Reading a nanobody interface through its mutants

The target is a DUF3387 domain-containing protein. Its binding site is mostly helical, with greasy methionines lying among acidic side chains, and the binder is a nanobody, a single antibody domain. All the structures here, and every gain, loss or tie, are computational estimates rather than measurements.

The target sequence is: MLNDLLLPMFDDEYYPDVLVAEVRESIKKFAKKVAKSNLSENDIYHFAQETITEINKMKPQFEDLDSSLDDTAADYIAEAMMMVVQDQGYMDIEMEELVATREW

The starting nanobody is: QVQLQESGGGLVQAGGSLRLSCAASGFRFRVFGSGWYRQAPGKEREFVAWIFTIGYINYADSVKGRFTISRDNAKNTVYLQMNSLKPEDTAVYYCARFSFSSGLLGQYWGQGTQVTVSS

Folding the sequences together gives this model.
């Protein structure tokens, strides 16, 4: 599953593969934190906020390569993070809350 | 204006089947996540099934093997085939769609369709 993260975003020519790979690494770190046992929903959202904070810092890099972090990127990223949390059995997580701290 | 219209609910005997449909209109259609939740009287809304844009599917444990989610992107419609229905499946079933890029600004809900399973 971790090697499948963001495949649709990689497949989208609008996004540079090297930057999508960095986003995938941030989501892999999120996946490792979520794999811990006995997490509350608040724990999940806190880890998501840390992940989104890392991704926010990449916004200028996307723009430098004639791309952007936009609503379509938010779709790809929110879905990837939701797949991570559901794989660990957390079914009551709100997708919009996973990316709520995005600055794009 | 975005609209989600659920249909296909009704009264059915235990062991029977129903097929729910959720048609979407009023926004530019792109591939996005869609699914179903349900709410029984006096209970919190619970997850039933979800289909992601890449075709990955999750089900709640309580419905695995009995329910099947599918979609028809050309009709912008998502379906829930419900087989081997039990009285415990009685609830209002809500269609949900998720997209930022389609103007939904996150997750959006339909008005619901009642499913009643009699013993």
């Amino acid at each position: 599953m971790l090697n499948d993260l963001l495949l649709p975003m990689f497949d989208d020519e609008y996004y540079p593969d090297v930057l999508v790979a960095e986003v995938r690494e941030s989501i892999k770190k999120f996946a490792k934190k979520v794999a811990k046992s006995n997490l509350s929903e608040n724990d999940i959202y806190h880890f998501a906020q840390e992940t989104i904070t890392e991704i926010n810092k990449m916004k200028p890099q996307f723009e430098d390569l004639d791309s952007s972090l936009d609503d379509t990127a938010a779709d790809y990223i929110a879905e990837a993070m939701m797949m991570v949390v559901q794989d660990q059995g957390y079914m009551d997580i709100e997708m919009e809350e996973l990316v709520a701290t995005r600055e794009w | 204006q975005v609209q989600l219209q659920e249909s296909g609910g009704g009264l059915v005997q235990a062991g029977g089947s129903l097929r729910l449909s959720c048609a979407a209109s009023g926004f530019r259609f792109r591939v996005f996540g869609s699914g179903w939740y349900r709410q029984a009287p006096g209970k919190e809304r619970e997850f039933v099934a979800w289909i992601f844009t890449i075709g990955y599917i999750n089900y709640a444990d309580s419905v695995k093997g009995r329910f099947t989610i599918s979609r028809d992107n050309a009709k912008n419609t998502v379906y829930l085939q419900m087989n081997s229905l039990k009285p415990e499946d009685t609830a209002v079933y809500y269609c949900a769609r998720f997209s930022f890029s389609s103007g939904l600004l996150g997750q959006y809900w339909g008005q619901g369709t009642q499913v009643t399973v009699s013993s």

Residues are numbered sequentially along each chain, without an antibody numbering scheme. In the starting model, the nanobody's CDR2 loop lies over the target's Glu79, Met82, Met83 and Gln86, while CDR3 covers the area around Asp71, Asp75, Met95 and Val99. Each mutant is made from the running best, initially this starting nanobody, and compared with it.

The first mutant changes Phe52 to Val, Phe98 to Tyr and Ser99 to Gly. It is a far poorer predicted binder, with no reliable placement on the target. Phe52 had rested against the target's Glu79, Met82, Met83 and Gln86, Phe98 against Ala78, Met95 and Glu96, and Ser99 had hydrogen-bonded to Asp75. Less bulk at 52, an extra hydroxyl at 98 or a missing one at 99 could each contribute.

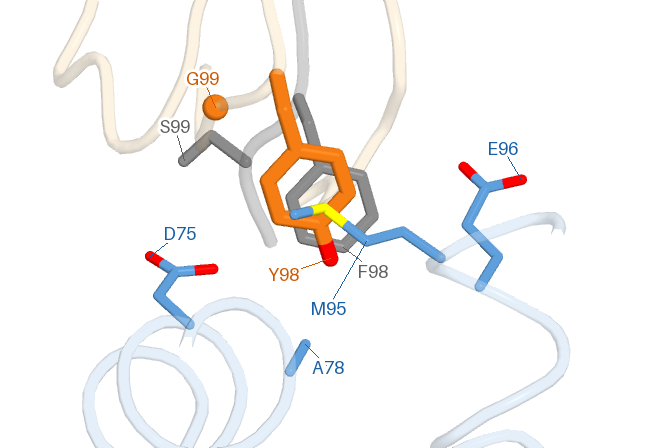
Phe98 to Tyr and Ser99 to Gly, with old side chains gray, new ones orange, and target Asp75, Ala78, Met95 and Glu96 blue. The close-ups each come from a single predicted structure, whose polar contacts are dashed; the text counts only contacts that most of the models share.

Changing Trp50 to Leu in CDR2 gives a much poorer predicted binder. The tryptophan lay against the target's Met95, and the leucine version has no dependable pose. Aromatic rings pair well with methionine, and the smaller leucine probably cannot fill the same space.

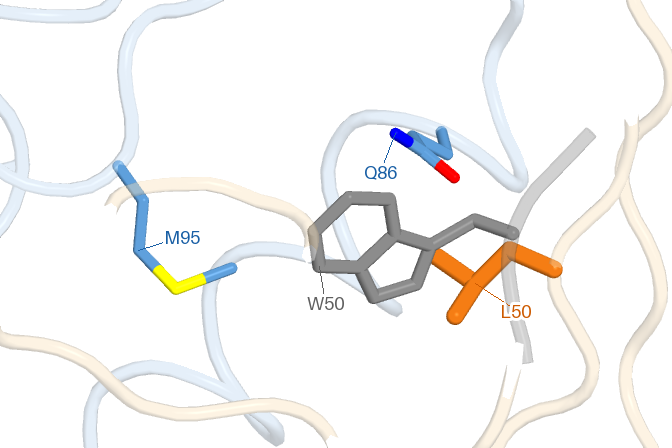
Trp50 to Leu, with target Gln86 and Met95.

Next come Tyr56 to Phe, Phe98 to Ile and Phe100 to Arg, which make a far poorer predicted binder. Its position is uncertain, so only the old contacts offer clues. Tyr56 touched target Met83, Phe98 sat by Met95, and Phe100 lay across Asp71, Ala74, Glu96 and Val99. Arginine might seem suited to those acids, but it is a poor substitute for a ring against alanine and valine.

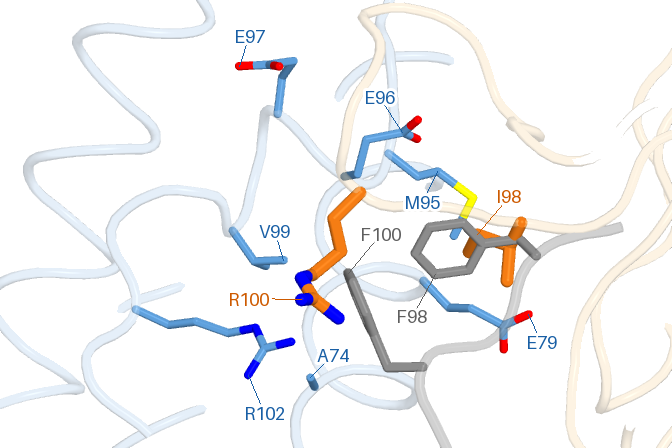
Phe100 to Arg and Phe98 to Ile laid onto the earlier pose, near target Ala74, Met95, Glu96 and Val99.

With Phe52 to Ile, Thr53 to Val and Phe100 to Arg, the nanobody is a much poorer predicted binder, and no convincing complex emerges. Valine has threonine's shape but lacks the hydroxyl that bonded to target Glu79. Aromatic rings also disappear from CDR2 and CDR3, so the blame cannot be divided.

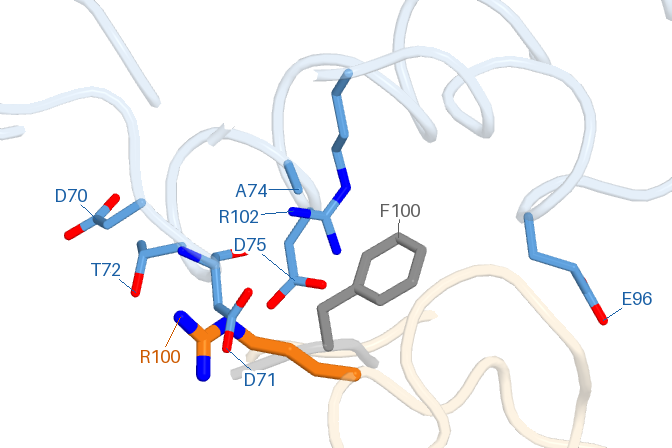
Phe100 to Arg laid onto the earlier pose, near target Asp71, Ala74, Asp75 and Glu96.

Changing Asn58 to Thr in CDR2 gives a far better predicted binder, which becomes the running best. Both side chains touch and hydrogen-bond to the target's Gln86, and elsewhere the nanobody's Gly33 loses its backbone bond to target Glu79. The contacts do not explain the gain. Perhaps the less flexible threonine holds its bonding group in place more easily.

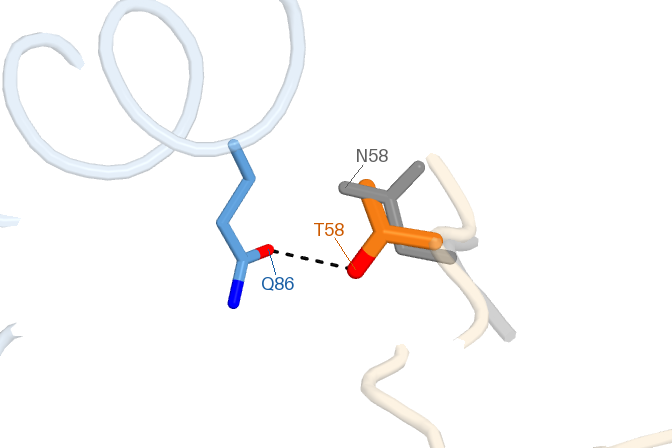
Asn58 to Thr, with target Gln86.

At the same position, Thr58 to Phe produces a far poorer predicted binder. The ring touches target Gln86 and reaches Met91, but cannot keep the hydrogen bond to Gln86. The Gly33 bond returns, and the nanobody's Ile54 and Tyr56 meet target Asp4 and Met1, yet these additions do not compensate. A compact polar residue seems to suit this spot better than a large oily one.

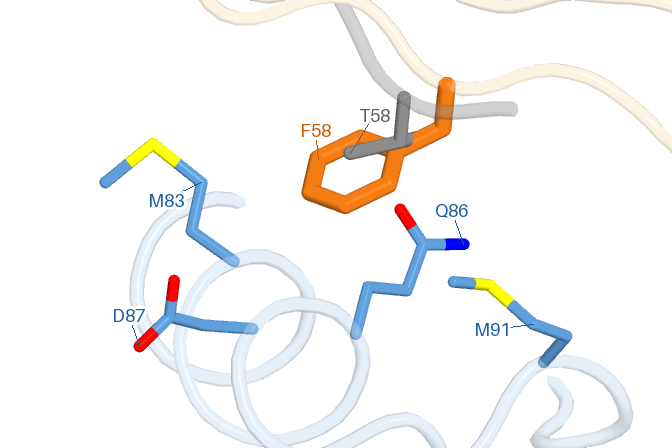
Thr58 to Phe, with target Met83, Gln86, Asp87 and Met91.

The mutant with Trp50 to Met is a poorer predicted binder. Methionine only grazes the target's Gln86 and Met95. CDR1 picks up contacts, but in CDR3, Phe98 lets go of target Ala78 and Glu96, and Ser99 loses its bond to Asp75. Together with the leucine result, this suggests that position 50 needs tryptophan's size and shape as well as its greasiness.

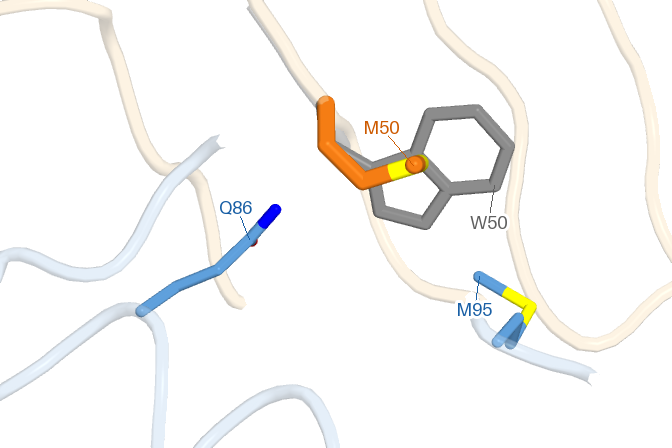
Trp50 to Met, with target Gln86 and Met95.

Combining Tyr56 to Asn, Ser99 to His and Phe100 to Ile yields a much poorer predicted binder that cannot be placed with confidence. It gives up the rings that met the target's Met83 and its Ala74 and Val99 patch, and puts a bulkier residue where serine bonded to Asp75. Any of these could matter.

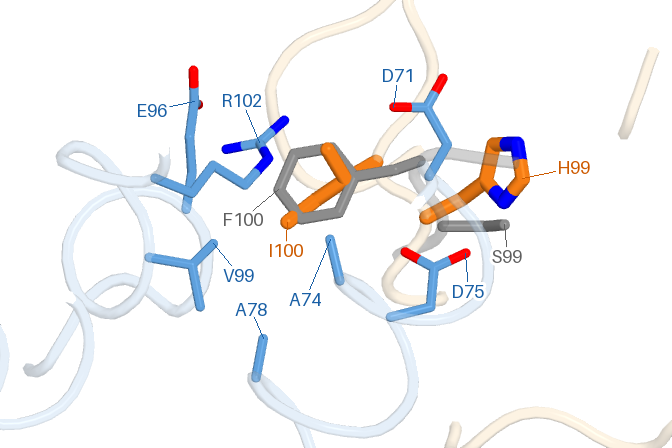
Phe100 to Ile and Ser99 to His, near target Asp71, Ala74, Asp75 and Val99.

Next come Arg30 to Pro, Phe52 to Tyr and Ile54 to Val. The result is a better predicted binder, and all three are carried forward. Tyr52 keeps the ring against the target's Glu79, Met82 and Met83, and adds hydrogen bonds to Gln86 and the Met82 backbone. Val54 touches target Pro8 and Met83 as isoleucine did, position 30 has no lasting contact before or after, and Gly33 regains its bond to Glu79. The new bonds are a tempting explanation, but no mutation is isolated here.

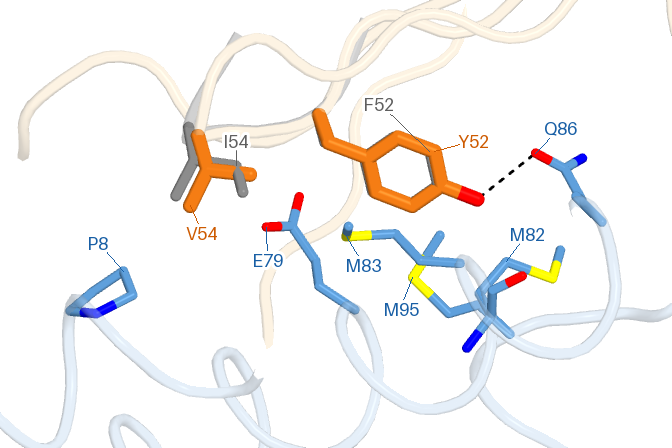
Phe52 to Tyr and Ile54 to Val, near target Pro8, Glu79, Met82, Met83 and Gln86.

Together, Phe29 to Gly, Tyr52 to Phe and Tyr59 to His make a better predicted binder and the new running best. Position 52 sheds its hydrogen bonds while keeping its ring contacts, so the hydroxyl appears dispensable. Position 29 still has no steady partner, and 59 still only brushes target Met91.

Elsewhere, the nanobody's Pro30 now meets target Thr72 and Tyr76, and its Val31 meets Asp75, while Phe98 leaves target Ala78 and Ser99 loses its Asp75 bond. Glycine may let CDR1 settle closer to the helix, though the other mutations could share the credit.

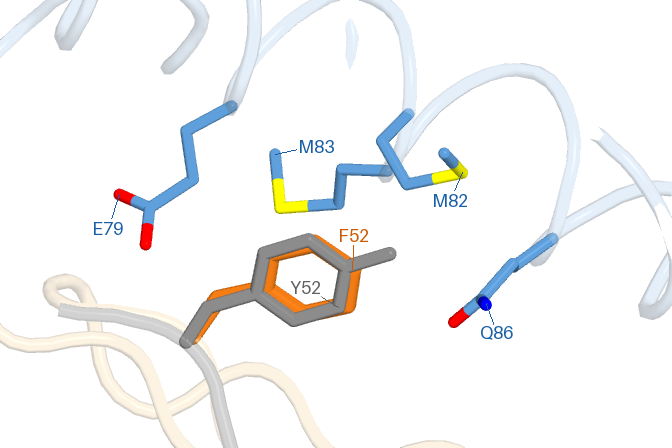
Tyr52 to Phe, with target Glu79, Met82, Met83 and Gln86.

A mutant carrying Gly33 to Phe, Tyr56 to Asn and Phe100 to Asn is a far poorer predicted binder, with no trustworthy pose. In the running best, Gly33 bonds to target Glu79 through its backbone, where a ring may not fit. Tyr56 by now touches target Met83 and hydrogen-bonds to Asp87, and Phe100 covers a patch including Ala74, Ala78, Val99 and Arg102. Asparagine is probably too small and polar for either role.

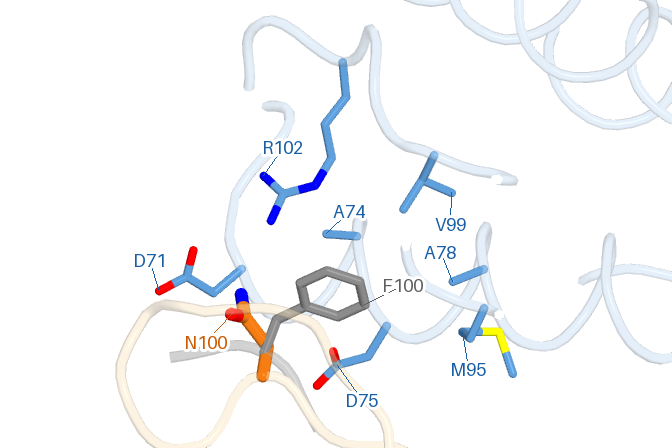
Phe100 to Asn, near target Ala74, Asp75, Ala78, Val99 and Arg102.

On its own, Thr53 to Asn leaves the nanobody a much poorer predicted binder. Threonine held the target's Glu79 with both its backbone and its side chain, whereas asparagine keeps only the backbone bond. The nanobody's Pro30 also parts from target Tyr76. Asparagine can donate hydrogen bonds, but its geometry apparently does not suit this glutamate.

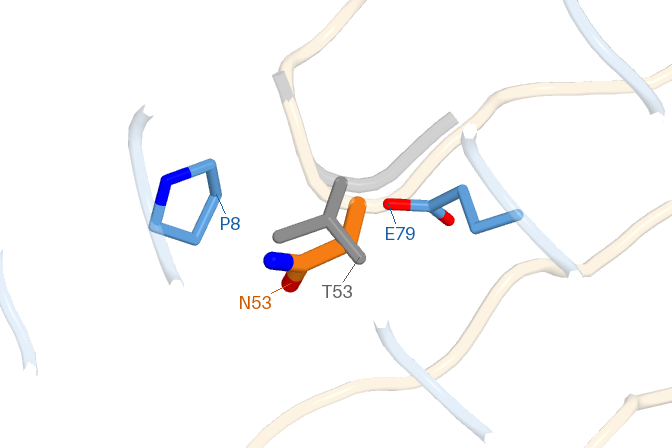
Thr53 to Asn, with target Pro8 and Glu79.

Changing Tyr56 to Arg, Thr58 to Val and Leu104 to Phe gives a poorer predicted binder. Arg56 stays against target Met83 and Asp87, with a salt bridge to Asp87 replacing the hydrogen bond. Val58 touches target Gln86 and Met91 but has no hydroxyl to bond with, and position 104 remains at the fringe. The lost Gln86 bond is a plausible cost, and the new charge pair is not enough to carry the combination.

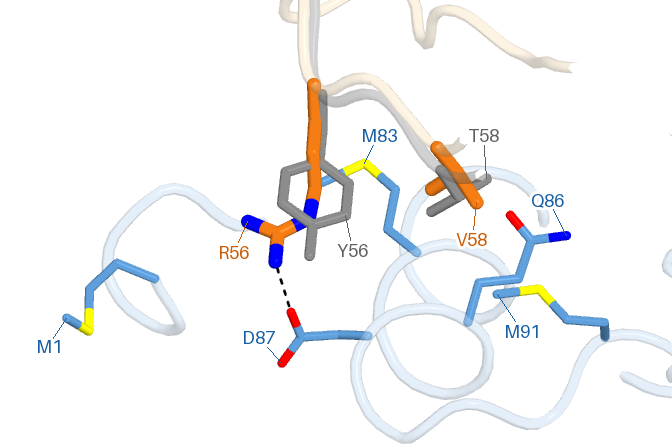
Tyr56 to Arg and Thr58 to Val, near target Met83, Gln86, Asp87 and Met91.

With Thr53 to Ser, Thr58 to Asn and Phe98 to Tyr, the result is a far poorer predicted binder. The contacts explain little, since Ser53 still bonds to target Glu79, Asn58 still bonds to Gln86, and Tyr98 still meets Met95. Packing against target Gln86 does fall away, both at position 58 and at the nanobody's framework residue Phe47. The return to asparagine is a natural suspect, given how much the opposite mutation helped alone.

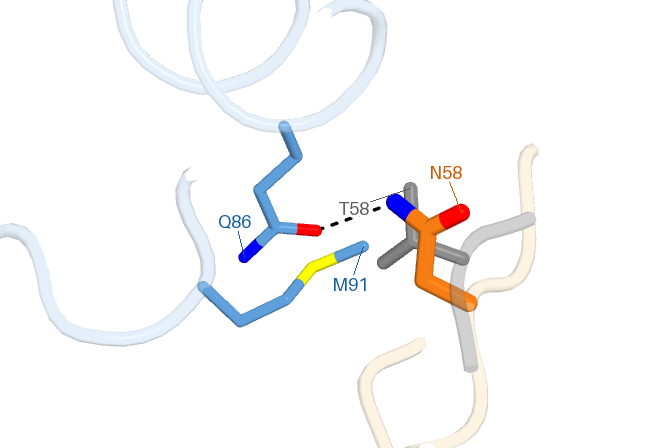
Thr58 to Asn, with target Gln86 and Met91.

Another mutant combines Gly33 to Pro, Phe52 to Ile and Thr58 to Ser, and is a much poorer predicted binder whose placement is unresolved. Proline lacks the backbone NH needed to donate a bond to target Glu79, and isoleucine removes the flat ring beside Met82 and Met83. Serine keeps a hydroxyl, but its own effect cannot be read in this company.

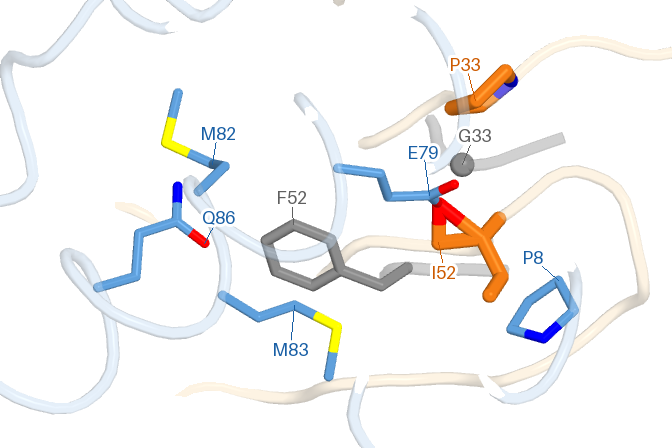
Phe52 to Ile and Gly33 to Pro, near target Glu79, Met82, Met83 and Gln86.

Combining Phe52 to Ala, Phe100 to Asn and Leu105 to Ile produces a far poorer predicted binder, and the nanobody shifts on the target. Of their former target partners, Ala52 keeps only Met83 and Asn100 only Asp75, while Thr58 loses its Gln86 bond. Ile105 reaches target Ala74 and Ala78, which Phe100 used to cover, and makes backbone bonds with Glu96. Those contacts apparently cannot make up for the missing rings.

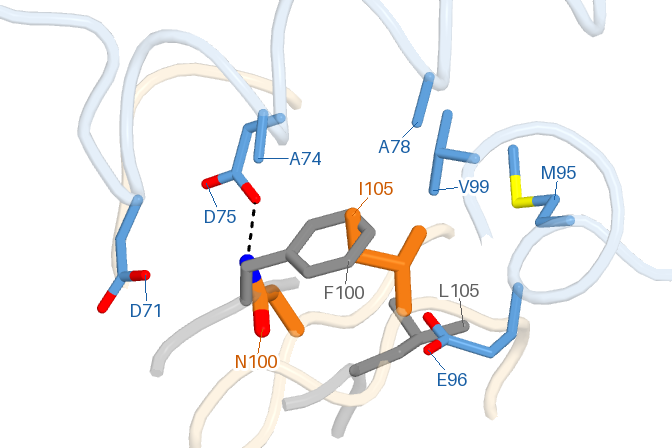
Phe100 to Asn and Leu105 to Ile, near target Ala74, Asp75, Ala78, Met95 and Glu96.

The single mutation Thr53 to His makes a much poorer predicted binder. Histidine reaches target Pro8 and retains the backbone bond to Glu79, but the side-chain bond is gone. The nanobody's Val31 also leaves target Asp75 and Tyr76. Asparagine lost the same Glu79 bond, which points to a need for a small hydroxyl-bearing residue here.

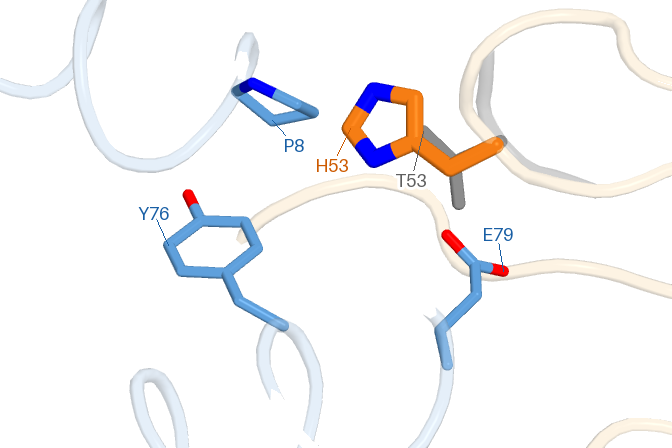
Thr53 to His, with target Pro8, Tyr76 and Glu79.

Together, Val31 to Ala, Phe100 to Tyr and Ser101 to Thr give a comparable predicted binder, so the running best stays. Ala31 still touches target Asp75 and Tyr76. Tyr100 keeps much of the old ring's footprint and its backbone bond to target Asp75, Thr101 bonds to that aspartate too, and the nanobody's Gly106 and Gln107 add backbone bonds to target Glu96. Tyrosine seems tolerated in this combination, but the extra bonds bring no net gain.

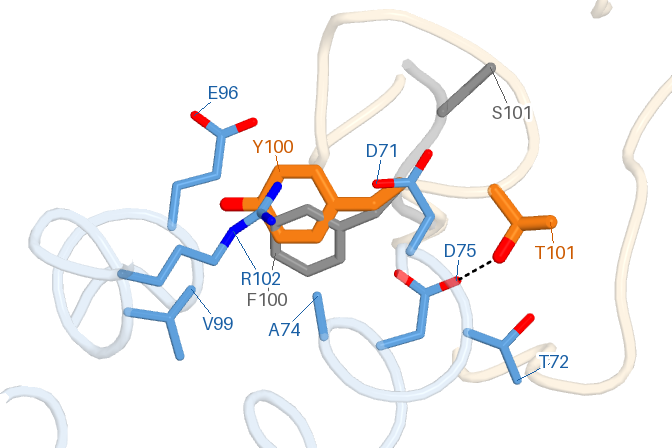
Phe100 to Tyr and Ser101 to Thr, near target Asp71, Ala74, Asp75, Val99 and Arg102.

A mutant with Phe52 to Arg, Tyr56 to Arg and Phe98 to Tyr is a far poorer predicted binder, without a credible bound arrangement. The original rings all lay against target methionines. Arg56 and Tyr98 have each appeared in mutants that kept a pose, so suspicion falls on Arg52, which would bring a charge against target Met82 and Met83, even with Glu79 nearby.

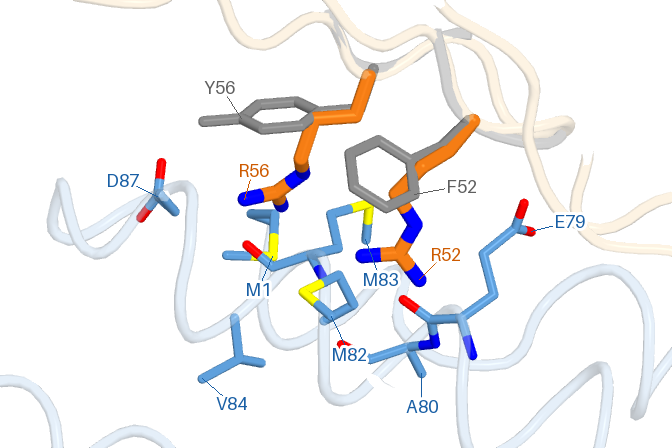
Phe52 to Arg and Tyr56 to Arg laid onto the earlier pose, near target Glu79, Met82, Met83 and Asp87.

The best design overall carries Phe29 to Gly, Arg30 to Pro, Ile54 to Val, Asn58 to Thr and Tyr59 to His, with position 52 back at phenylalanine. It is a far better predicted binder than the start, and its interface is modelled with confidence.

Its sequence is: QVQLQESGGGLVQAGGSLRLSCAASGFRGPVFGSGWYRQAPGKEREFVAWIFTVGYITHADSVKGRFTISRDNAKNTVYLQMNSLKPEDTAVYYCARFSFSSGLLGQYWGQGTQVTVSS

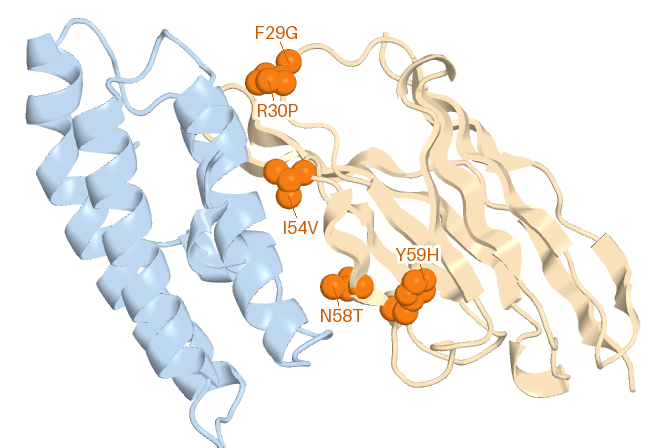
The whole final complex, with the target pale blue, the nanobody pale orange and the side chains that differ from the start as orange spheres.

Against this target, the predictions favor aromatic rings over the nonpolar patches and small, well-placed hydroxyls beside them. The clearest evidence comes from single mutations in CDR2. Threonine is preferred at 53, bonding to target Glu79, and at 58, bonding to target Gln86. Tryptophan beats leucine and methionine at 50, although it is not among the best design's steady contacts and may play a supporting role.

Evidence from combined mutations favors phenylalanine or tyrosine at 52, against target Met82 and Met83, and at 100, over target Ala74, Ala78 and Val99. The best design also keeps Tyr56 by target Met83 and Asp87, Phe98 and Leu105 on target Met95, and Gly33 bonded to target Glu79, while its Pro30 and Val31 lie along target Tyr76.

The predictions disfavor trading the interface rings for small, aliphatic or charged side chains, and replacing either threonine with something larger. Acidic as the site is, no mutant that adds arginine comes out ahead, and extra contacts or hydrogen bonds do not by themselves make a better predicted binder.